Student: The binder covers a patch of bacterial large ribosomal subunit protein bL21 made of largely hydrophobic strands, with some charged residues and adjoining loops. It is a nanobody, numbered sequentially along its chain.

The target is: MYAIVSIGGQQFKVEKERKIFVNRLKAKEGSTVDFDQVLMIDNDGEVKIGTPVIEGAKVTAKVLSHLKGDKVIVFKKKRRKGYRKKNGHRQYLSQIQIENIEG

The starting nanobody is: QVQLQESGGGLVQAGGSLRLSCAASGNIYLIIYMGWYRQAPGKERELVASIHDLGSTKYADSVKGRFTISRDNAKNTVYLQMNSLKPEDTAVYYCAARIVTPDYARGGPLKLSDYWGQGTQVTVSS

Backbone model:
């Protein structure tokens, strides 16, 4: 069983107990969050699909941690050595664990 | 638009083998499953084998142990290895798929549809 859920404007294919990284959430570490922008649920070939979301469906997840992700190094052509040493743009992420898919 | 293209059919002697291929092309968001149906003259179309997105497979009882379905996700292609062929396996074999595509015209980003290939003849002589 898996679902397609929109979180922070991005779409994720999720399964129960899977851990994923999403754009930083406001919820505290250890708290449970619900995502109701469920686009699709596939239960072993029994497919529900939203128009654009499935009413009453939700994905429940636990916030595990808030992280600065890996540095994204932006290279500029003019000074390649300088750009290798600059702090790049950091992505602010939350790691969440999928607890339940309802729909 | 989505298209399914079969290949690999033909004439073979009983006890022989064939390998069917089916490639899906077009504006595909996600393939739920792909598989094969067959239709012998005067008979209804029946499921032969299918493979789901998460890897589970189904087989008709009449082909279990002789046919194997597999896939190459990078190419959106499914294969049917048909071994120990019997004359009763003679049929037109159709690729079938359940595919999610974008559907901006219906107010949603996704649409679920079933697609069929044109069919490929498999003839097993005794």
């Amino acid at each position: 069983m898996y679902a397609i859920v929109s979180i922070g404007g991005q779409q994720f294919k999720v399964e129960k107990e899977r851990k994923i990284f999403v754009n930083r959430l406001k919820a505290k570490e250890g708290s449970t969050v619900d995502f109701d922008q469920v686009l699709m649920i596939d239960n072993d070939g029994e497919v529900k699909i939203g128009t654009p979301v499935i009413e009453g469906a939700k994905v429940t997840a636990k916030v595990l941690s808030h992280l600065k992700g890996d540095k994204v190094i932006v290279f500029k052509k003019k000074r390649r050595k300088g750009y290798r040493k600059k702090n790049g743009h950091r992505q602010y992420l939350s790691q969440i664990q999928i607890e339940n898919i309802e729909g | 638009q989505v298209q399914l293209q079969e290949s690999g059919g033909g004439l073979v002697q009983a006890g022989g083998s064939l390998r069917l291929s089916c490639a899906a092309s077009g504006n595909i968001y996600l393939i739920i499953y792909m598989g094969w149906y067959r239709q012998a003259p005067g008979k209804e179309r029946e499921l032969v084998a299918s493979i789901h997105d998460l890897g589970s497979t189904k087989y008709a009882d009449s082909v279990k142990g002789r046919f194997t379905i597999s896939r190459d996700n990078a190419k959106n292609t499914v294969y049917l290895q048909m071994n120990s062929l019997k004359p009763e396996d003679t049929a037109v074999y159709y690729c079938a798929a359940r595919i999610v595509t974008p559907d901006y015209a219906r107010g949603g980003p996704l649409k679920l549809s079933d697609y069929w290939g044109q069919g490929t003849q498999v003839t097993v002589s005794s």

Tutor: Every structure and binding outcome here is computed by a predictive model rather than measured.

Student: If D53Q+P109T is the only difference from the start, does binding stay the same?

Tutor: No, it is predicted to decrease. In CDR2, Asp53 rests on target Tyr2 and forms a salt bridge with target Lys13, while Pro109 in CDR3 meets target Pro52. The variant has no reliable pose. Losing the charge pair may hurt, but either swap could be responsible.

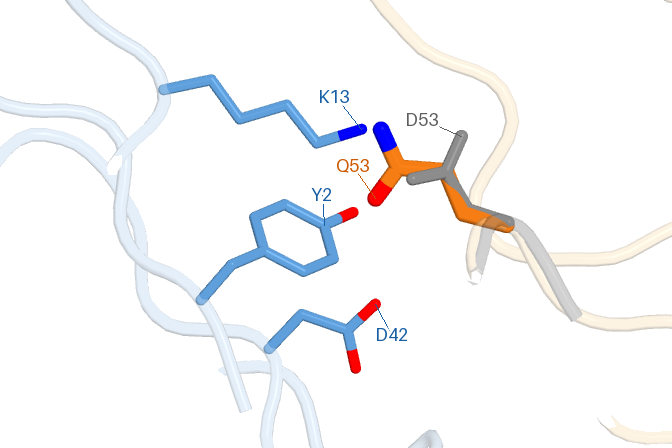
D53Q is overlaid on the earlier pose near target Tyr2, Lys13 and Asp42, with the old side chain gray, the new one orange and target residues blue. The close-ups each come from a single predicted structure, whose polar contacts are dashed; the discussion ignores those that don't recur across predictions.

Student: What does Y29V+L110K do to binding?

Tutor: Predicted binding weakens. Tyr29 in CDR1 hydrogen-bonds to target Gln11, and Leu110 in CDR3 lies against target Ile49. Valine cannot make that bond, and lysine brings charge to a greasy spot, but the new contacts are uncertain.

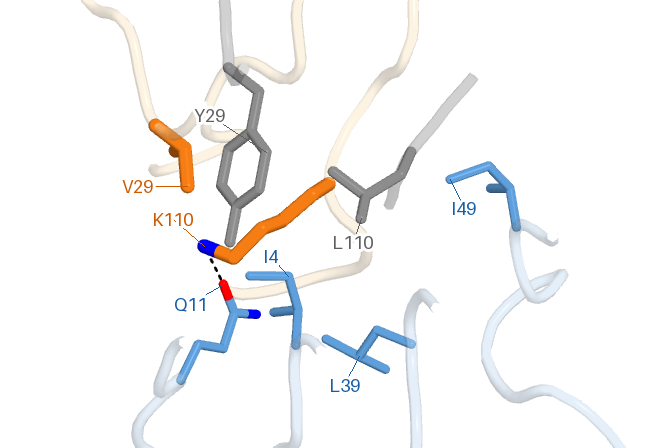
Y29V+L110K is shown with target Ile4, Gln11, Leu39 and Ile49.

Student: Is K111F an improvement or a regression?

Tutor: A predicted regression. Lys111 in CDR3 has no steady target contact and the variant cannot be placed confidently, so contacts don't explain it.

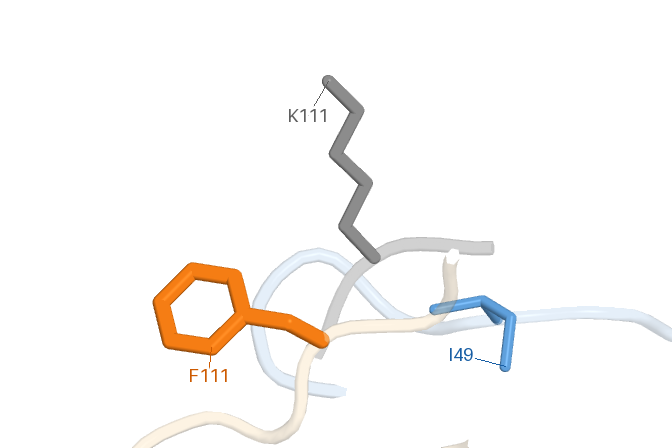
K111F is shown with target Ile49.

Student: Would L30I+I32V leave binding unchanged?

Tutor: No, modelled binding increases, making this the best design so far. In CDR1, Ile30 keeps leucine's contacts with target Tyr2 and Met40 and adds Ile4. The smaller Val32 keeps target Val47 but leaves Met40, which binder Val100 now reaches. Binder Leu54 also gains target Met1. Together, the reshaped side chains may fit the hydrophobic strands better.

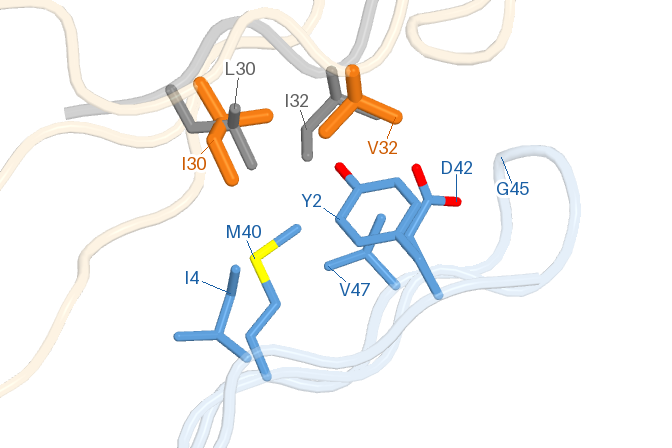
L30I+I32V is shown with target Tyr2, Ile4, Met40 and Val47.

Student: Building on that pair, what follows from L54F+P109R?

Tutor: Much weaker predicted binding. Leu54 in CDR2 nestles against target Met1, Tyr2 and Glu15, while Pro109 grazes target Gly50 and Pro52. A bulky ring or a long, charged replacement for proline might disrupt this, though no dependable pose emerges.

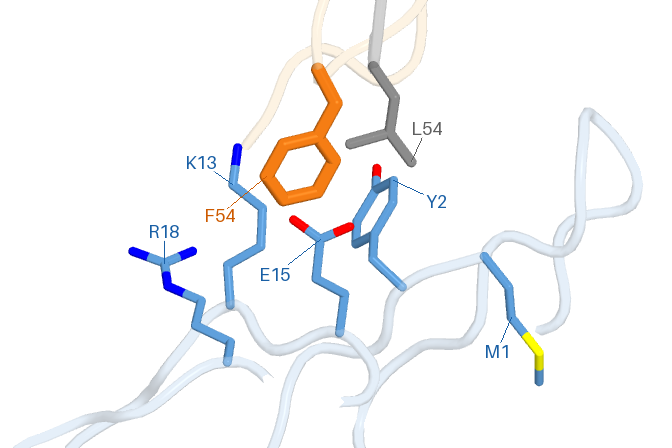
L54F is shown with target Met1, Tyr2 and Glu15.

Student: Is S56L+P109E a step forward or back?

Tutor: A large step back in the prediction. Ser56 in CDR2 has no steady target partner, and Pro109 only brushes the target loop. With the variant's placement unresolved, these sparse contacts explain little.

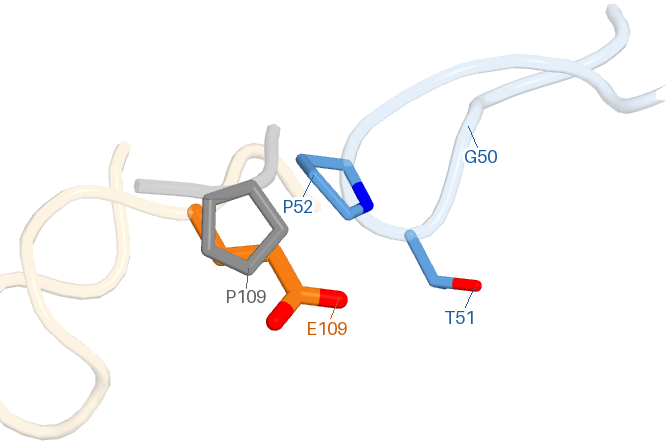
P109E is overlaid on the earlier pose near target Gly50, Thr51 and Pro52.

Student: Does binding hold steady with D53Q+L112Y?

Tutor: No, it is expected to fall. Glutamine gives up the salt bridge to target Lys13, and a larger, more polar tyrosine replaces CDR3's Leu112 against target Val47. Either could matter, and the new arrangement is unclear.

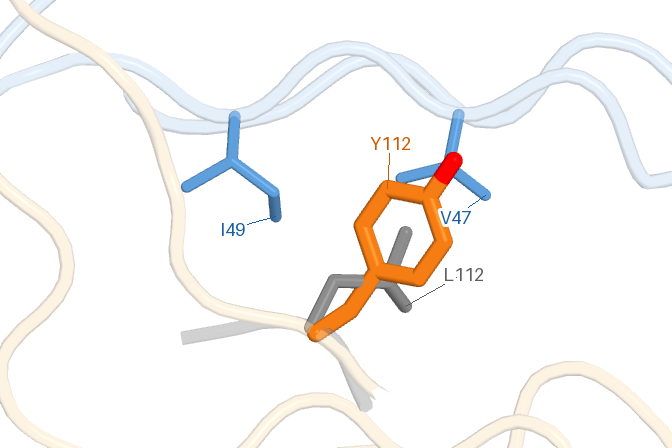
L112Y is overlaid on the earlier pose near target Val47 and Ile49.

Student: What is the consequence of I30L+R98E?

Tutor: Computed binding becomes far weaker, with no trustworthy pose. Position 30 returns to leucine, which lacks the target Ile4 contact in the starting design. Arg98 in CDR3 skims target Gly45, so a glutamate there might be repelled by the target's nearby Asp42 and Asp44.

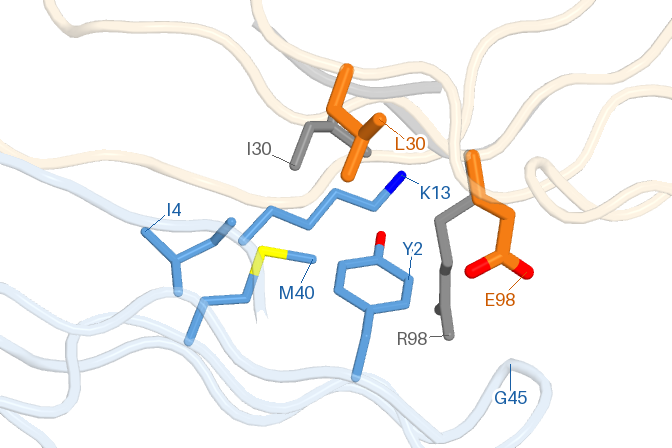
I30L+R98E is overlaid on the earlier pose near target Tyr2, Ile4, Met40 and Gly45.

Student: Is Y33D better or worse than the best design so far?

Tutor: Far better in the prediction, and it is carried forward. Neither tyrosine nor aspartate at this CDR1 position steadily touches the target, but binder Arg98 now hydrogen-bonds to the backbone of target Gly45. The effect seems indirect: perhaps aspartate helps orient that arginine.

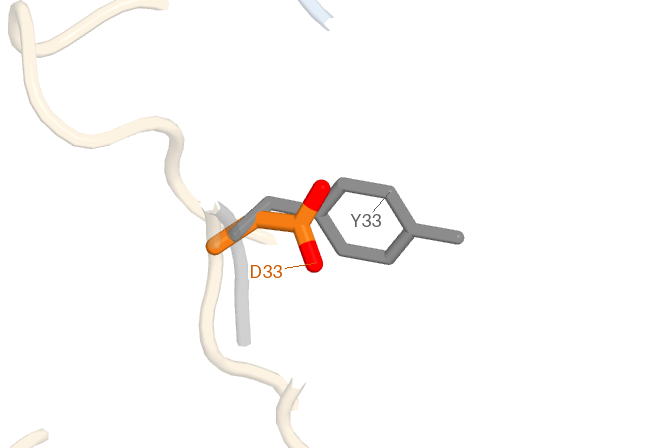
Y33D is shown with no target residue close enough to draw.

Student: With Asp33 in place, would Y29H+L110P leave binding as it is?

Tutor: No, predicted binding drops sharply. Tyr29 touches target Ile4 and bonds to Gln11, whereas histidine keeps neither contact. Pro110 sits against target Leu39 and Ile49, which leucine only grazes, but proline also restricts the backbone and might distort CDR3. The two effects can't be separated.

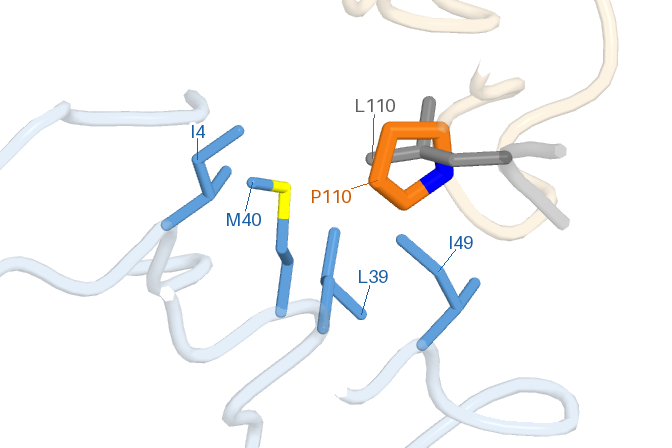
L110P is shown with target Ile4, Leu39, Met40 and Ile49.

Student: How does H52D+R98Q affect binding?

Tutor: It is modelled as much weaker, with no settled pose. His52 in CDR2 contacts target Tyr2, Asp42 and Asp44, and hydrogen-bonds to Asp42 and the Gly45 backbone. Aspartate there would face two acids, and glutamine may be too short to keep Arg98's bond to that same backbone.

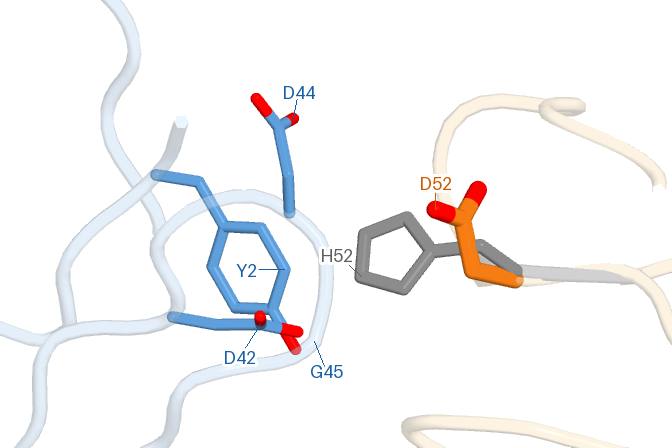
H52D is overlaid on the earlier pose near target Tyr2, Asp42, Asp44 and Gly45.

Student: Is L54N a gain or a loss?

Tutor: A predicted loss. Asparagine gains a hydrogen bond to target Asp44 but abandons leucine's contacts with target Met1, Tyr2 and Glu15, and binder His52 stops packing against target Asp42. The new bond apparently cannot repay the lost packing.

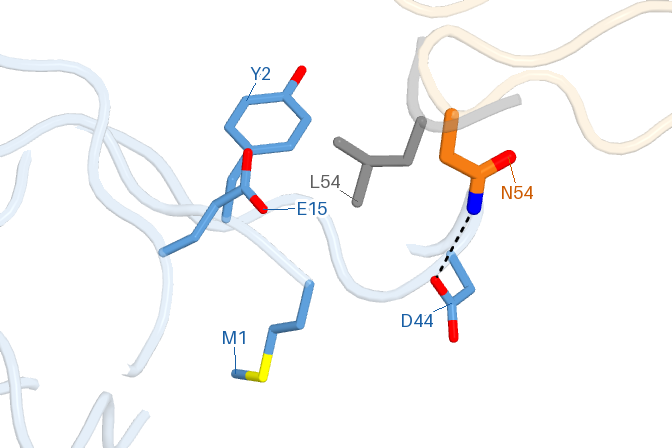
L54N is shown with target Met1, Tyr2, Glu15 and Asp44.

Student: Is binding the same with Y29S+V32Y?

Tutor: No, it falls steeply in the prediction. Serine removes the ring that reaches target Ile4 and Gln11, while tyrosine puts a large ring where Val32 meets target Val47. Crowding is plausible, but there is no firm pose to confirm it.

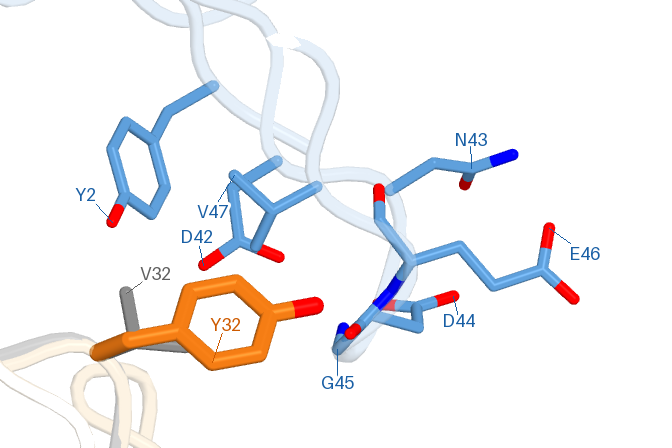
V32Y is overlaid on the earlier pose near target Tyr2, Asp42, Gly45 and Val47.

Student: What comes of V32L+V100L?

Tutor: Far weaker computed binding, and no reliable placement. Val32 touches target Val47, and Val100 in CDR3 touches target Met40 and Ile49. Both swaps stay hydrophobic, which suggests that size or shape matters at one or both sites.

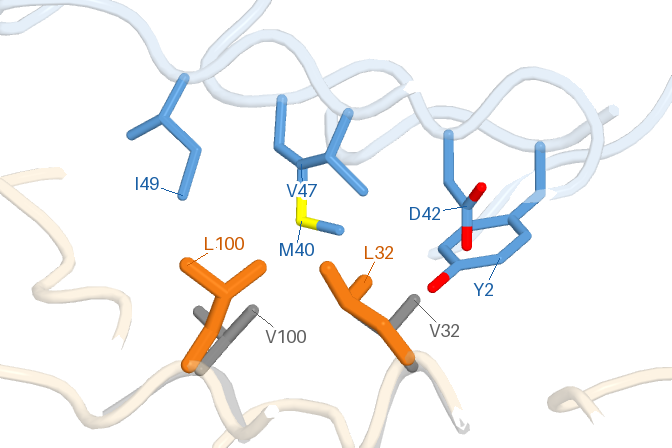
V32L+V100L is overlaid on the earlier pose near target Met40, Val47 and Ile49.

Student: Does R98F+L110Y improve the design or set it back?

Tutor: It is predicted to set it far back. Phenylalanine's side chain cannot replace Arg98's hydrogen bond to target Gly45, and tyrosine adds bulk where Leu110 lightly meets target Leu39, Met40 and Ile49. Where the rings end up is uncertain.

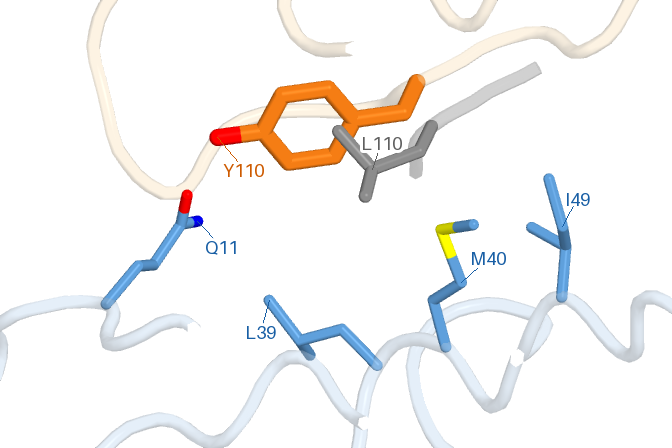
L110Y is overlaid on the earlier pose near target Gln11, Leu39, Met40 and Ile49.

Student: If Y29V+K111F is the only change, does binding remain the same?

Tutor: No, predicted binding increases, and this becomes the best design so far. Val29 loses the hydrogen bond and only brushes target Ile4 and Gln11, while Phe111 loses lysine's faint touch on target Ile49. The gains lie elsewhere: binder Ile30, Leu110 and Leu112 now press against target Lys13, Leu39 and Ile49, respectively. The loops may be settling differently. Both swaps appear in earlier losing variants, so their value seems to depend on the surrounding sequence.

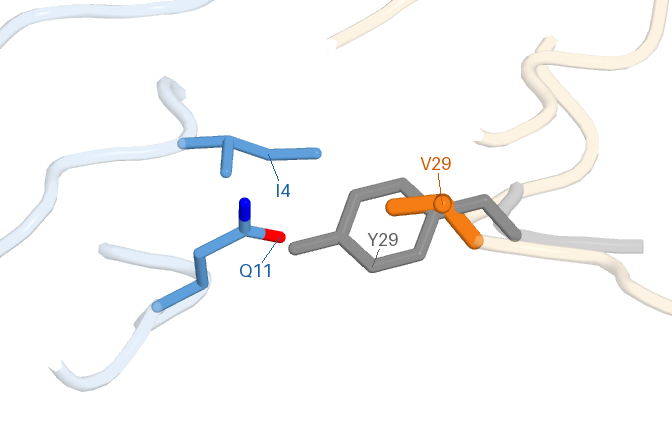
Y29V is shown with target Ile4 and Gln11.

Student: From there, what effect does V100L+P109G have?

Tutor: Modelled binding becomes much weaker. Leu100 keeps valine's contact with target Met40, but Gly109 loses proline's contact with target Pro52. Glycine may loosen CDR3, though leucine could share the blame.

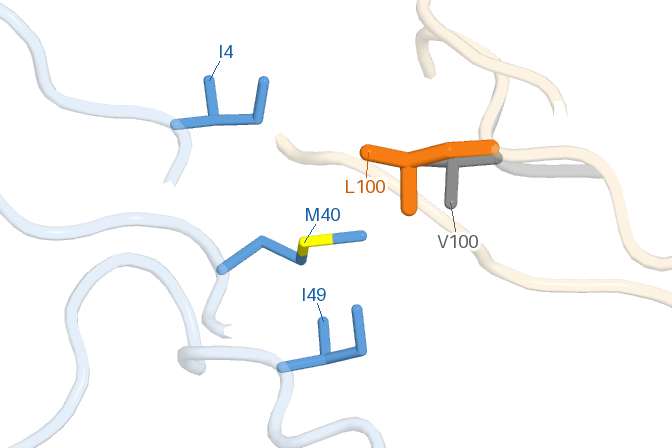
V100L is shown with target Ile4, Met40 and Ile49.

Student: Is L110K alone an improvement or a regression?

Tutor: Neither; it is predicted to perform on par, and leucine stays. Lysine trades packing against target Ile4 and Leu39 for a light touch on Ile49. Binder His52 loses its bond to target Gly45, and Leu112 loses target Ile49. However, binder Val100 gains target Ile49 and Pro109 gains target Leu39 and Met40, which may compensate.

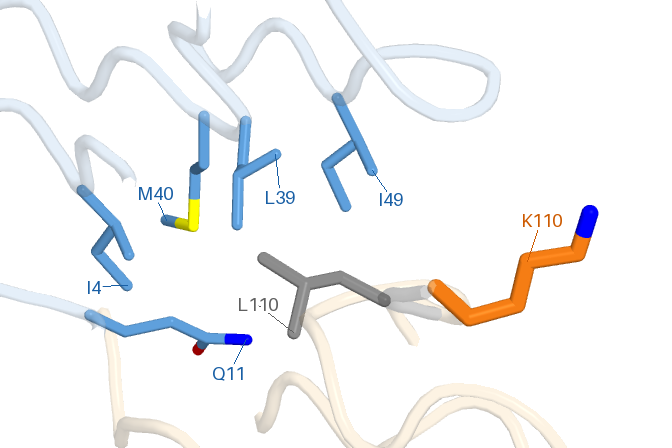
L110K is shown with target Ile4, Leu39, Met40 and Ile49.

Student: Would binding be unchanged by D53T+P109V?

Tutor: No, it is expected to decrease greatly. Thr53 keeps target Tyr2 but loses the salt bridge to Lys13, and Val109 scarcely reaches target Pro52. Binder His52 also loses its bond to target Gly45, and Leu112 leaves target Ile49. Lost charge pairing and altered loop shape are both plausible causes.

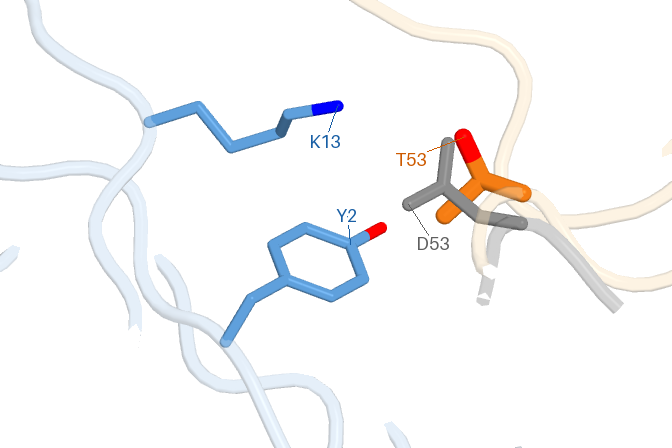
D53T is shown with target Tyr2 and Lys13.

Student: Which design is best overall?

Tutor: The one carrying Y29V+L30I+I32V+Y33D+K111F. It is predicted to bind far better than the start, with moderate confidence in its interface.

Its sequence is: QVQLQESGGGLVQAGGSLRLSCAASGNIVIIVDMGWYRQAPGKERELVASIHDLGSTKYADSVKGRFTISRDNAKNTVYLQMNSLKPEDTAVYYCAARIVTPDYARGGPLFLSDYWGQGTQVTVSS

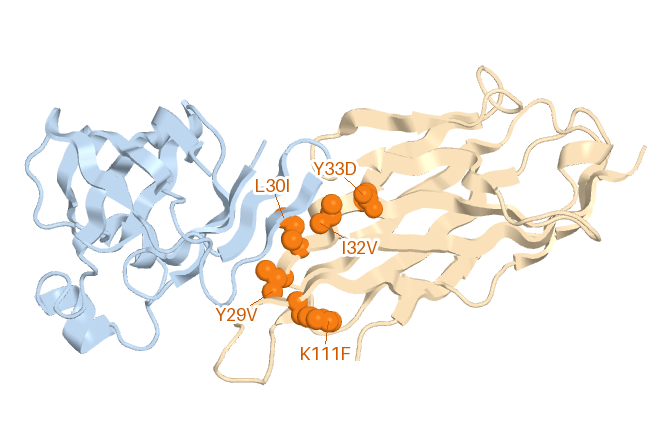
The final complex has the target in pale blue and the binder in pale orange, with side chains that differ from the start as orange spheres.

Student: So what does this target want from a binder?

Tutor: The predictions favor aliphatic side chains of fitting size on its hydrophobic surface: Ile30 against target Tyr2, Ile4 and Met40, Val32 against target Val47, Val100 against target Met40, and Leu112 against target Val47 and Ile49. Leu54 covers target Met1 and Tyr2 and does better than polar asparagine. Position 110 tolerates lysine as well as leucine in the final design.

They also favor matched polar partners: Asp53 for target Lys13, His52 for target Asp42, and both His52 and Arg98 for the target's Gly45 backbone. Asp33 helps without a steady contact of its own.

They argue against larger residues at binder positions 32 and 100, acids at 52 and 98, a neutral residue at 53, and replacing Pro109 against target Pro52. Those warnings all come from paired swaps, so each is tentative.